Substitutions in a minibinder against a Sulfurimonas Nudix hydrolase domain-containing protein

Target sequence: MDKFVVGFAFTEDGNSVLLIKKNRPEWQAGCLNGVGGKIEGGETPDQAMIRECLEETGLYLDWSCRGLMKGKNNDGAIFQCHIFYAHDNGIENFQQMEDEILNIYPTNLLWMREKVDNLRFLIPYGCHNDSKPFMTLTY

Starting binder sequence: DEIEKLLEILRPFFKKEGKEYLLFILQELLKFSESGSVVATVEISEKNGVPTVTIKVYEKYDEDDDDDDDKDLIMSITFYFPKK

Structure prediction before any mutation:
Amino acid sequence: MDKFVVGFAFTEDGNSVLLIKKNRPEWQAGCLNGVGGKIEGGETPDQAMIRECLEETGLYLDWSCRGLMKGKNNDGAIFQCHIFYAHDNGIENFQQMEDEILNIYPTNLLWMREKVDNLRFLIPYGCHNDSKPFMTLTY
Amino acid sequence: DEIEKLLEILRPFFKKEGKEYLLFILQELLKFSESGSVVATVEISEKNGVPTVTIKVYEKYDEDDDDDDDKDLIMSITFYFPKK
């Protein structure tokens, strides 16, 4: 079972979100997704989310875990992905740390962009800066 | 249609919890599953005092006796509404 983290960091008003244009894995290539990656051995999901964000953006953010996604890949492999959210106007200070391109996007215009399919509900779920329910999603 | 009926059943609950925005998210999720003949069910319940809403989407063509919930399940989503 492969375990991942993904994080969506918004401005405090929720009107903008930090996304990365993926080069890998192949099925995500060219699509927008949140910051994240595979959980490495010995890490908690929280530790992996902080590490991935520092590696990809140079930012240290206060991440809250608000969901869990489980499913099967096309090859039948089972995955788990922990879903994190942050709201911090400091996302404007991101750095281009790796070859996958980061940008801040207006949240209300993302329907027009090529993105990972589940972002059309994960982003609206998290853009509100209020107390959020916890969510589980199984494919 | 069926999506609109389901959303109207859920509206009072989401409004009571102050999470009415979840209706729009759920609408998008259910549109994602509309490409075929599907059926959706809603369960409003609680676990350990925490209100929950569970939406399950199934394939409509299943005629077997023992395949009601788990066997033909396409997708499940559960929202938990803790007070803190």
């Amino acid at each position: 079972m492969d375990k991942f983290v993904v994080g969506f960091a918004f401005t405090e008003d929720g009107n903008s979100v930090l996304l990365i244009k993926k080069n890998r894995p192949e099925w995500q290539a060219g699509c927008l997704n949140g910051v994240g990656g595979k959980i490495e051995g010995g890490e908690t999901p929280d530790q992996a989310m902080i590490r991935e964000c520092l590696e990809e953006t140079g930012l240290y953010l206060d991440w809250s875990c608000r969901g869990l996604m489980k499913g099967k890949n096309n090859d039948g492999a089972i995955f788990q992905c922990h879903i994190f959210y942050a709201h911090d106007n400091g996302i404007e200070n991101f750095q281009q740390m790796e070859d996958e391109i980061l940008n801040i996007y207006p949240t209300n215009l993302l329907w027009m962009r090529e993105k990972v399919d589940n972002l059309r509900f994960l982003i609206p779920y998290g853009c509100h800066n209020d107390s959020k329910p916890f969510m589980t999603l199984t494919y | 249609d069926e999506i609109e009926k389901l959303l109207e059943i859920l509206r009072p609950f989401f409004k009571k919890e102050g999470k009415e925005y979840l209706l729009f998210i759920l609408q998008e999720l259910l549109k994602f599953s509309e490409s075929g003949s599907v059926v959706a069910t809603v369960e409003i319940s609680e676990k350990n005092g925490v209100p929950t809403v569970t939406i399950k989407v199934y394939e409509k063509y299943d005629e077997d006796d023992d395949d009601d919930d788990d066997k033909d399940l396409i997708m499940s989503i559960t929202f938990y509404f803790p007070k803190k």

All structures and effects on binding described here were computed by a prediction model, not measured in a laboratory.

Round 1. The starting binder, as the first template, received tyrosine 80 to alanine and lysine 84 to asparagine. Tyr80, in strand 3, had paired with the backbone of target Phe134 and lain against its side chain; Lys84, in a loop, had no lasting contact. The swaps were predicted to make a stronger binder, which became the template. Ala80 kept the backbone hydrogen bond, which needs no aromatic ring, while Asn84 reached target Lys132. Removing a positive charge near that lysine may have helped, though neither substitution was tested alone.

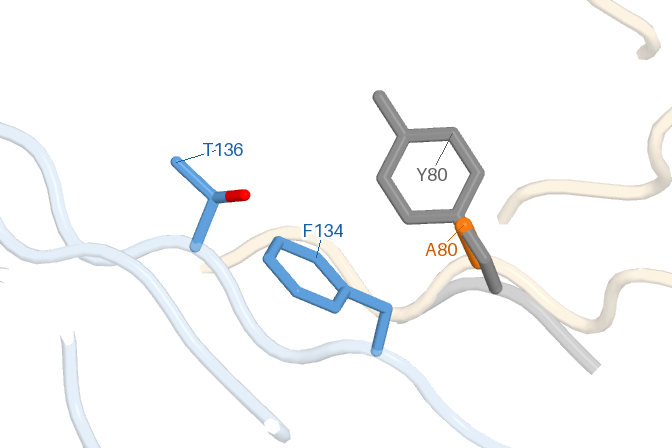
Tyrosine 80 to alanine beside target Phe134 and Thr136, with the old side chain gray, the new one orange and target residues blue. Dashes in these pictures mark polar contacts in a single prediction; the description keeps to bonds found in a majority of the models.

Round 2. Serine 76 to threonine altered a strand 3 residue whose backbone was hydrogen-bonded to that of target Thr138. The variant came out behind the template in the prediction and was dropped. It could not be placed reliably on the target, so no contacts explained the result.

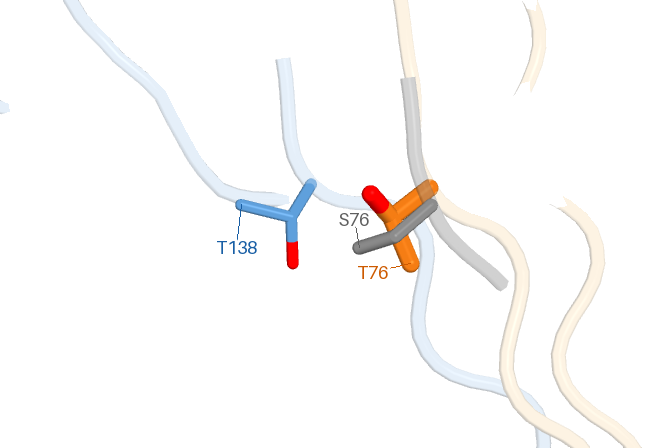
Serine 76 to threonine beside target Thr138.

Round 3. The substitutions were tyrosine 21 to arginine, isoleucine 77 to phenylalanine, phenylalanine 81 to aspartate and proline 82 to aspartate. Tyr21, in helix 2, had touched target His128 and hydrogen-bonded to Asp130; the others had touched target Met135, Pro133 and Lys132, respectively. A large loss in affinity was predicted. The binding position became uncertain, perhaps because three nonpolar contact residues and the tyrosine changed at once.

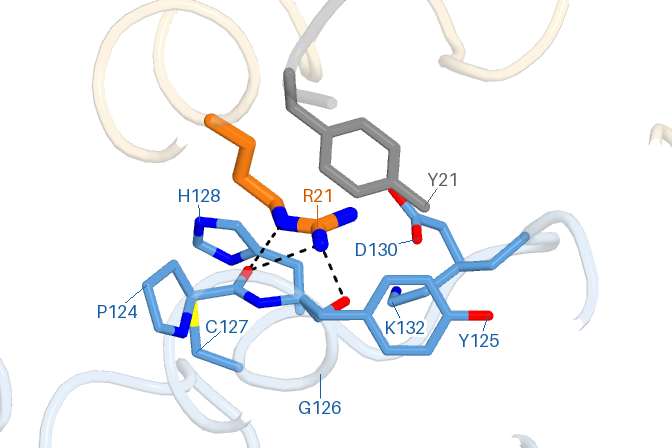
Tyrosine 21 to arginine near target Tyr125, His128 and Asp130.

Round 4. Phenylalanine 24 to leucine was combined with serine 76 to threonine, threonine 78 to glutamate and phenylalanine 79 to valine. Phe24 had touched target Pro124, Ser76 and Thr78 had paired with the backbone of target Thr138 and Thr136, and Phe79 had contacted target Tyr125 and Met135. The modelled binder was much stronger and became the template. Leu24 kept its contact, the backbone pairing held, and Val79 touched only Met135. Valine and threonine favor strands, which may have helped, but threonine 76 had fared worse alone and no single substitution could be credited.

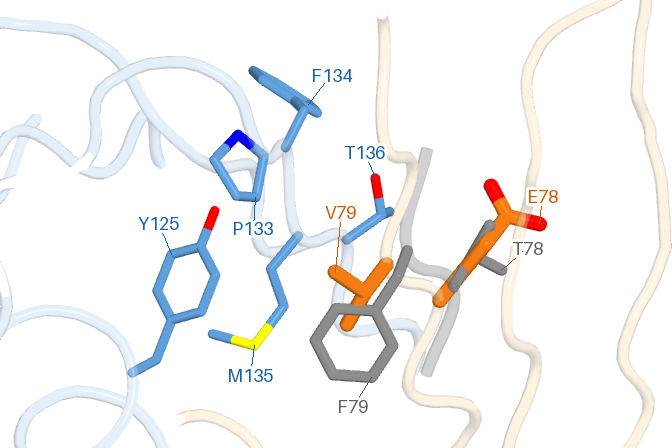
Phenylalanine 79 to valine and threonine 78 to glutamate near target Tyr125, Met135 and Thr136.

Round 5. This round tried isoleucine 25 to methionine, leucine 29 to asparagine, isoleucine 74 to valine and methionine 75 to phenylalanine. In helix 2, Ile25 had touched target Tyr125 and Leu29 target Phe121. In strand 3, Ile74 had grazed target Thr138 and Tyr139, and Met75 had met Phe121 and Tyr139. The prediction put the variant far behind the template. Met25 shifted to target Phe121 and Pro124, and Phe75 added target Leu137. Asn29 set a polar amide against the Phe121 ring, a plausible cost.

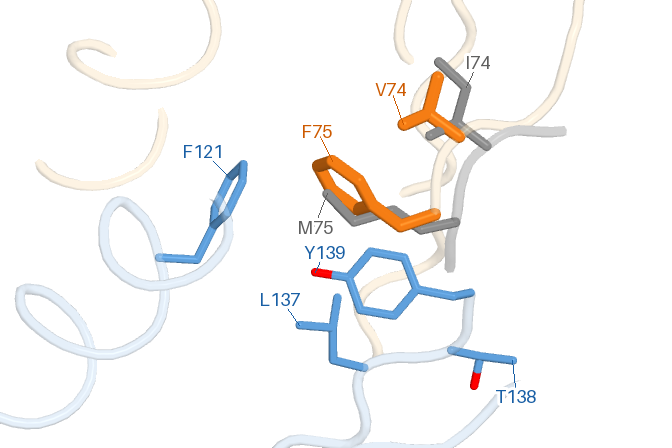
Methionine 75 to phenylalanine and isoleucine 74 to valine near target Phe121, Leu137 and Tyr139.

Round 6. The substitutions were tyrosine 21 to glutamate, leucine 22 to isoleucine, methionine 75 to leucine and alanine 80 to isoleucine. The old residues had engaged, in order, target His128 and Asp130, Tyr125, Phe121 and Tyr139, and the Phe134 backbone. Computed affinity fell. Glu21 brought a negative charge near target Asp130, Ile22 lost contact, and binder Lys19 lost its salt bridge to Asp130. These changes probably outweighed the new contacts of Leu75 and Ile80 with target Leu137 and Phe134.

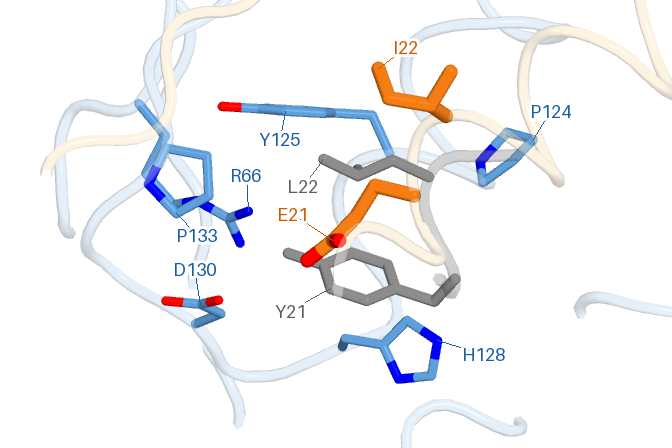
Tyrosine 21 to glutamate and leucine 22 to isoleucine near target Tyr125, His128 and Asp130.

Round 7. Glutamate 20 to proline changed a helix 2 residue with no regular partner, and valine 79 to isoleucine changed one touching target Met135. The pair was predicted to weaken binding. Ile79 kept Met135 and Pro20 reached target His128, but binder Tyr21 lost His128 and its hydrogen bond to target Asp130. The rigid proline may have repositioned its neighbor.

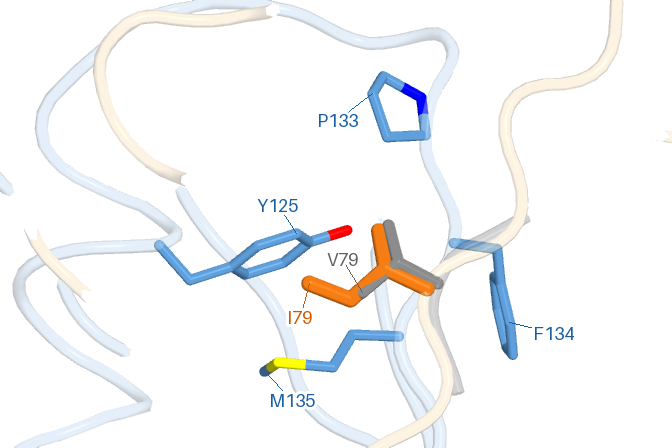
Valine 79 to isoleucine near target Tyr125 and Met135.

Round 8. Phenylalanine 81 to isoleucine replaced a strand 3 residue that no longer had a consistent target contact. The variant came out ahead in the prediction and became the template. Ile81 only brushed target Lys132, so contacts explained little; a smaller, branched side chain may have suited the strand better.

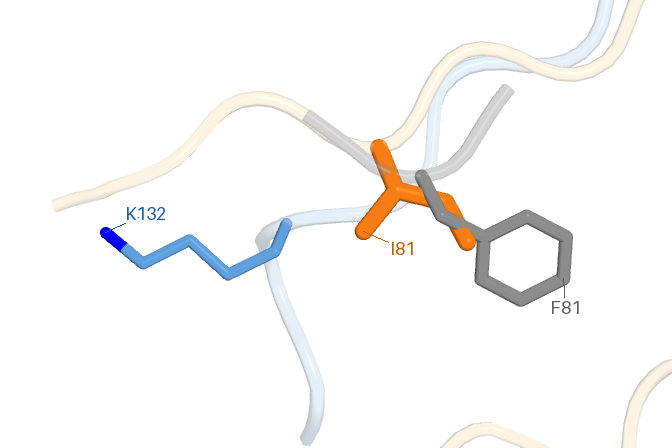
Phenylalanine 81 to isoleucine beside target Lys132.

Round 9. Leucine 29 to tyrosine was paired with methionine 75 to leucine. Leu29 had rested against target Phe121 and Leu137, while Met75 had only skimmed target Thr138. A loss in affinity was computed. Leu75 reached target Leu137 and Tyr139, but Tyr29 traded Leu137 for target Arg120, and binder Ile25 lost target Tyr125. Like the earlier asparagine, tyrosine may have matched this nonpolar patch less well than leucine.

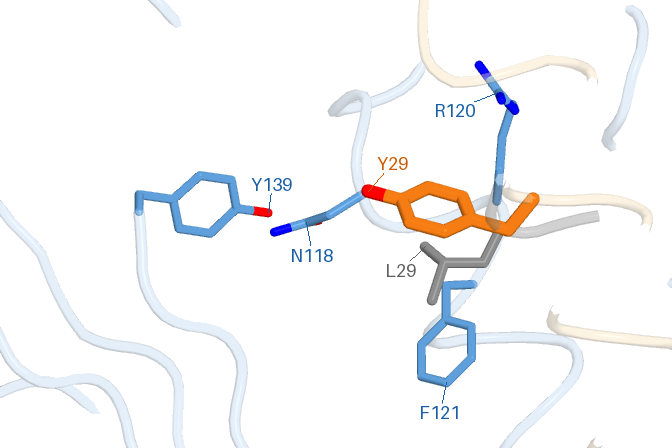
Leucine 29 to tyrosine near target Arg120 and Phe121, with the old binder laid onto the new pose.

Round 10. Tyrosine 21 to arginine was tried alone. Tyr21 had hydrogen-bonded to target Arg66 and Asp130 and leaned against His128. The swap left a much weaker predicted binder. Arg21 formed a salt bridge with Asp130 and hydrogen bonds to the nearby target backbone, but sat close to the like charge of Arg66. Binder Lys19 lost both Asp130 and target Pro133, suggesting that the arginine displaced an existing partner.

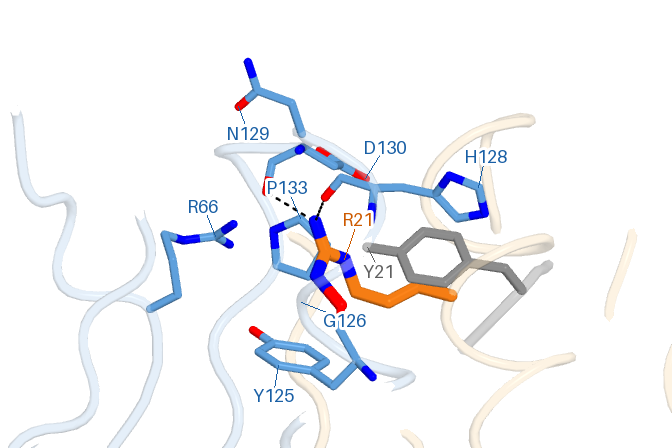
Tyrosine 21 to arginine among target Arg66, Tyr125, His128 and Asp130.

Round 11. Tyrosine 21 to arginine, again replacing the partner of target Arg66, His128 and Asp130, was joined by serine 45 to alanine, at a strand 1 position without stable target contact. The variant fell far behind the template in the prediction. Ala45 gained no partner, and Arg21 again took Asp130 while binder Lys19 lost it, supporting the idea that the two competed.

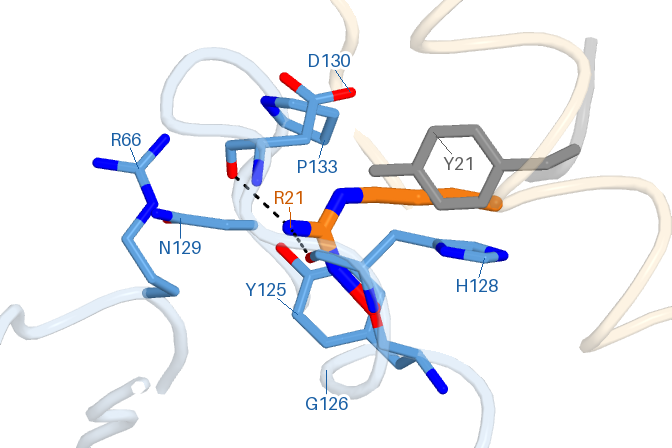
Tyrosine 21 to arginine near target Tyr125, His128, Asp130 and Pro133.

Round 12. Lysine 19 to tyrosine replaced the loop residue that formed a salt bridge with target Asp130 and lay against Pro133. Modelled affinity dropped sharply. Tyr19 found no steady partner, and binder Leu22 lost target Tyr125. A neutral ring evidently could not stand in for a flexible, positive side chain beside the aspartate.

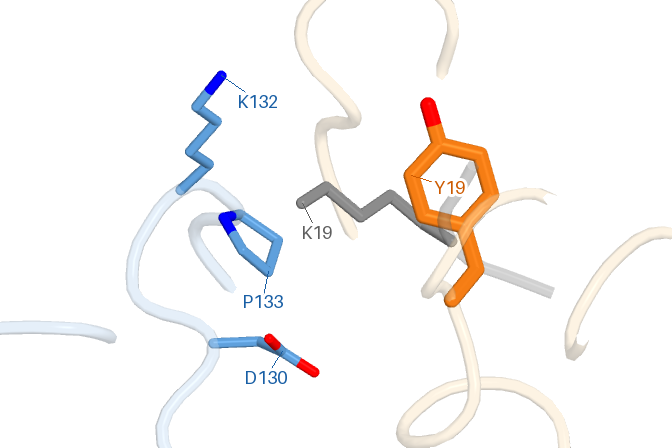
Lysine 19 to tyrosine near target Asp130, Lys132 and Pro133.

Round 13. Leucine 22 to alanine and glutamate 28 to proline both altered helix 2. Leu22 had touched target Tyr125 and Pro133, and Glu28 had formed a salt bridge with target Arg120. Much weaker binding was predicted. Ala22 made no lasting contact, Pro28 touched target Arg120 and Phe121 without a charge to offer, and binder Lys19 lost its salt bridge. Proline may also have distorted the helix.

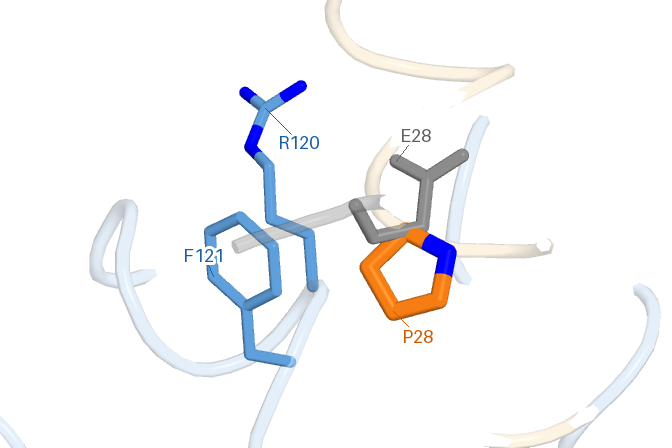
Glutamate 28 to proline beside target Arg120 and Phe121.

Round 14. The substitutions were lysine 31 to phenylalanine, phenylalanine 32 to valine, isoleucine 77 to glutamine and alanine 80 to glutamine. The old residues had, respectively, grazed target Arg120, touched Asp117 and Phe121, touched Met135 and Leu137, and paired with the Phe134 backbone. The prediction placed the variant far behind the template, with no dependable binding position. Shrinking residue 32 and making residue 77 polar may have undermined the hydrophobic interface.

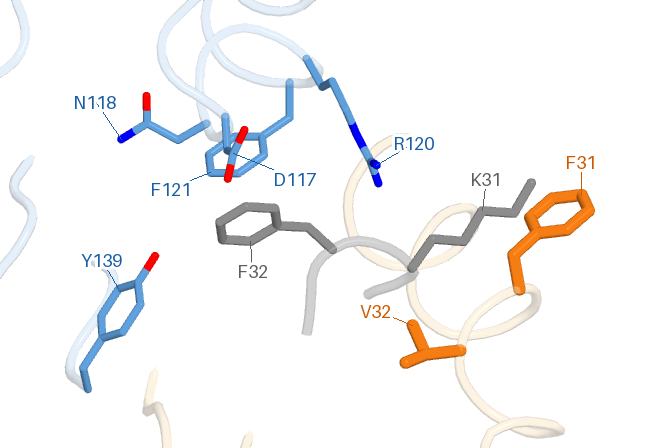
Phenylalanine 32 to valine and lysine 31 to phenylalanine near target Asp117, Arg120 and Phe121, with the variant laid onto the earlier design's pose.

Round 15. Proline 82 to arginine changed a loop residue in faint contact with target Lys132. The computed loss in affinity was large. Arg82 reached target Phe134, but binder Lys19 came away from target Asp130 and Pro133. The proline's rigidity may have mattered more than its own contact.

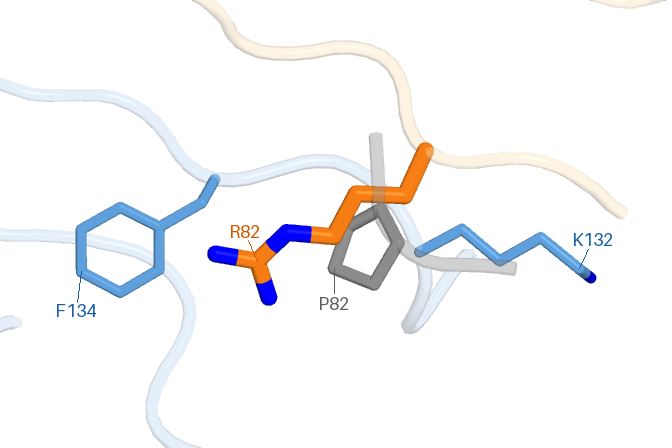
Proline 82 to arginine near target Lys132 and Phe134.

Round 16. Alanine 80 to isoleucine accompanied proline 82 to glutamate. Ala80 had paired with the backbone of target Phe134, and Pro82 had brushed target Lys132. The result was a much weaker predicted binder. Both contacts survived, but Glu82 made no salt bridge and binder Lys19 lost its own. Similar outcomes with opposite charges at position 82 pointed toward loop shape, although Ile80 may have contributed.

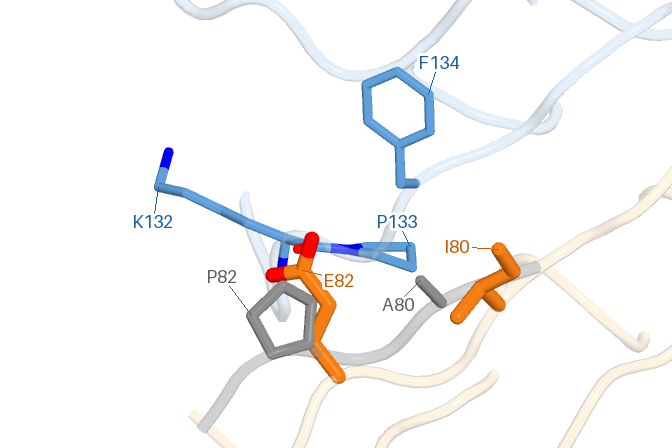
Alanine 80 to isoleucine and proline 82 to glutamate near target Lys132, Pro133 and Phe134.

Round 17. Leucine 22 to glutamine and isoleucine 77 to alanine replaced the partners of target Tyr125 and Pro133, and of target Met135 and Leu137, respectively. The variant trailed the template by far in the prediction. Gln22 only skimmed Pro133, and Ala77 only skimmed target Thr136 and Leu137. One side chain was probably too polar and the other too short to cover these nonpolar surfaces.

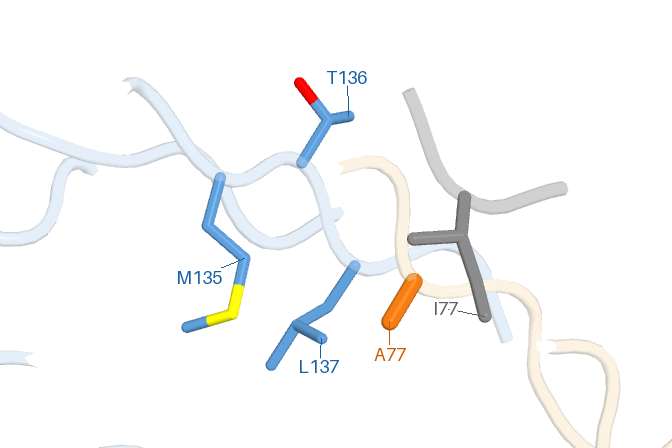
Isoleucine 77 to alanine near target Met135, Thr136 and Leu137.

Round 18. Glutamate 28 to arginine reversed the charge of the residue bridged to target Arg120. Predicted affinity fell steeply. Arg28 touched target Pro124 instead, and binder Lys19 and Leu22 lost packing contacts. As with proline at this position, loss of the salt bridge was a likely cause.

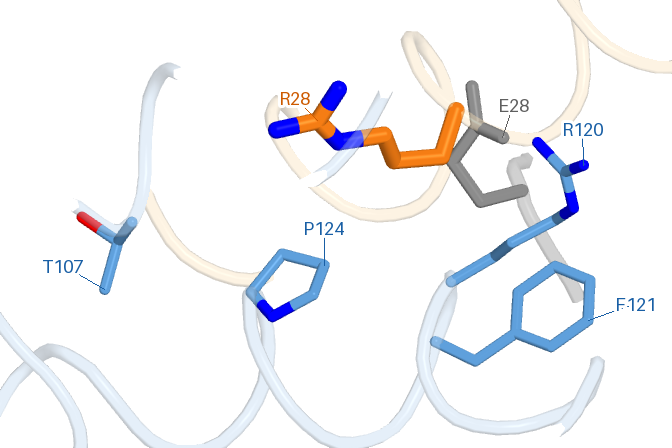
Glutamate 28 to arginine near target Arg120, Phe121 and Pro124.

Round 19. Valine 79 to methionine and alanine 80 to isoleucine enlarged the residues touching target Met135 and the Phe134 backbone. The swaps were predicted to leave a much weaker binder. Met79 added target Tyr125 and Ile80 kept the backbone bond, but binder Lys19 lost target Asp130 and Pro133. The extra bulk may have shifted how the binder sat.

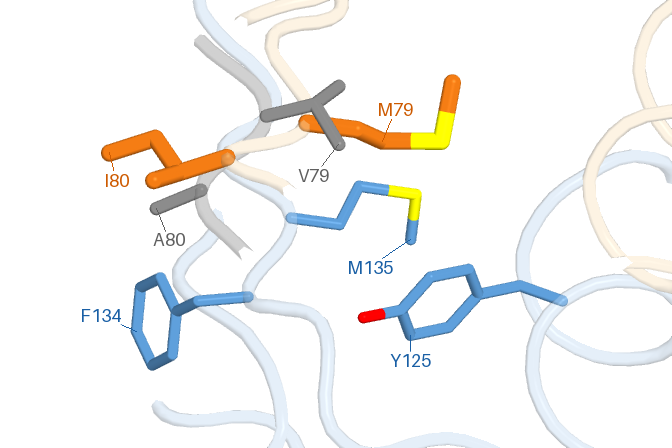
Valine 79 to methionine and alanine 80 to isoleucine near target Tyr125, Phe134 and Met135.

The best design was the template from round 8, which also carried the substitutions of rounds 1 and 4. It was predicted to bind much more strongly than the start, through a confidently modelled interface.

Final binder sequence: DEIEKLLEILRPFFKKEGKEYLLLILQELLKFSESGSVVATVEISEKNGVPTVTIKVYEKYDEDDDDDDDKDLIMTIEVAIPKN

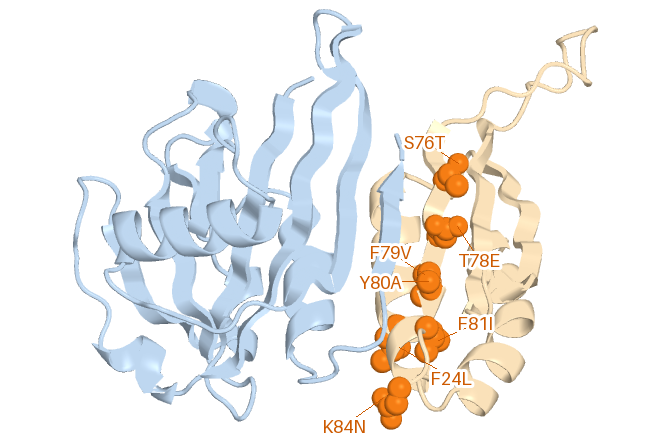
The final complex, with the target pale blue, the binder pale orange and side chains that differ from the start shown as orange spheres.

Against this target, the predictions favored a binder strand whose residues 76, 78 and 80 paired with the backbone of target Thr138, Thr136 and Phe134. Hydrophobic Ile77 and compact Val79 covered target Met135, followed by small Ala80, branched Ile81 and rigid Pro82, with Asn84 hydrogen-bonded to target Lys132. Along helix 2, they favored nonpolar Leu22, Ile25, Leu29 and Phe32 over target Phe121, Pro124, Tyr125, Pro133 and Leu137. Polar contacts completed the site: binder Lys19 with target Asp130, binder Glu28 with target Arg120, and neutral binder Tyr21 with target Arg66 and Asp130.

The predictions disfavored a charge at binder position 21 and the replacement of Lys19, Glu28 or Pro82. Variants with proline in helix 2, more bulk at 79 and 80, or small or polar residues in the hydrophobic patch also fared worse, though those substitutions were tested only in combinations. New contacts generally did not pay when they came at the expense of the Lys19 salt bridge.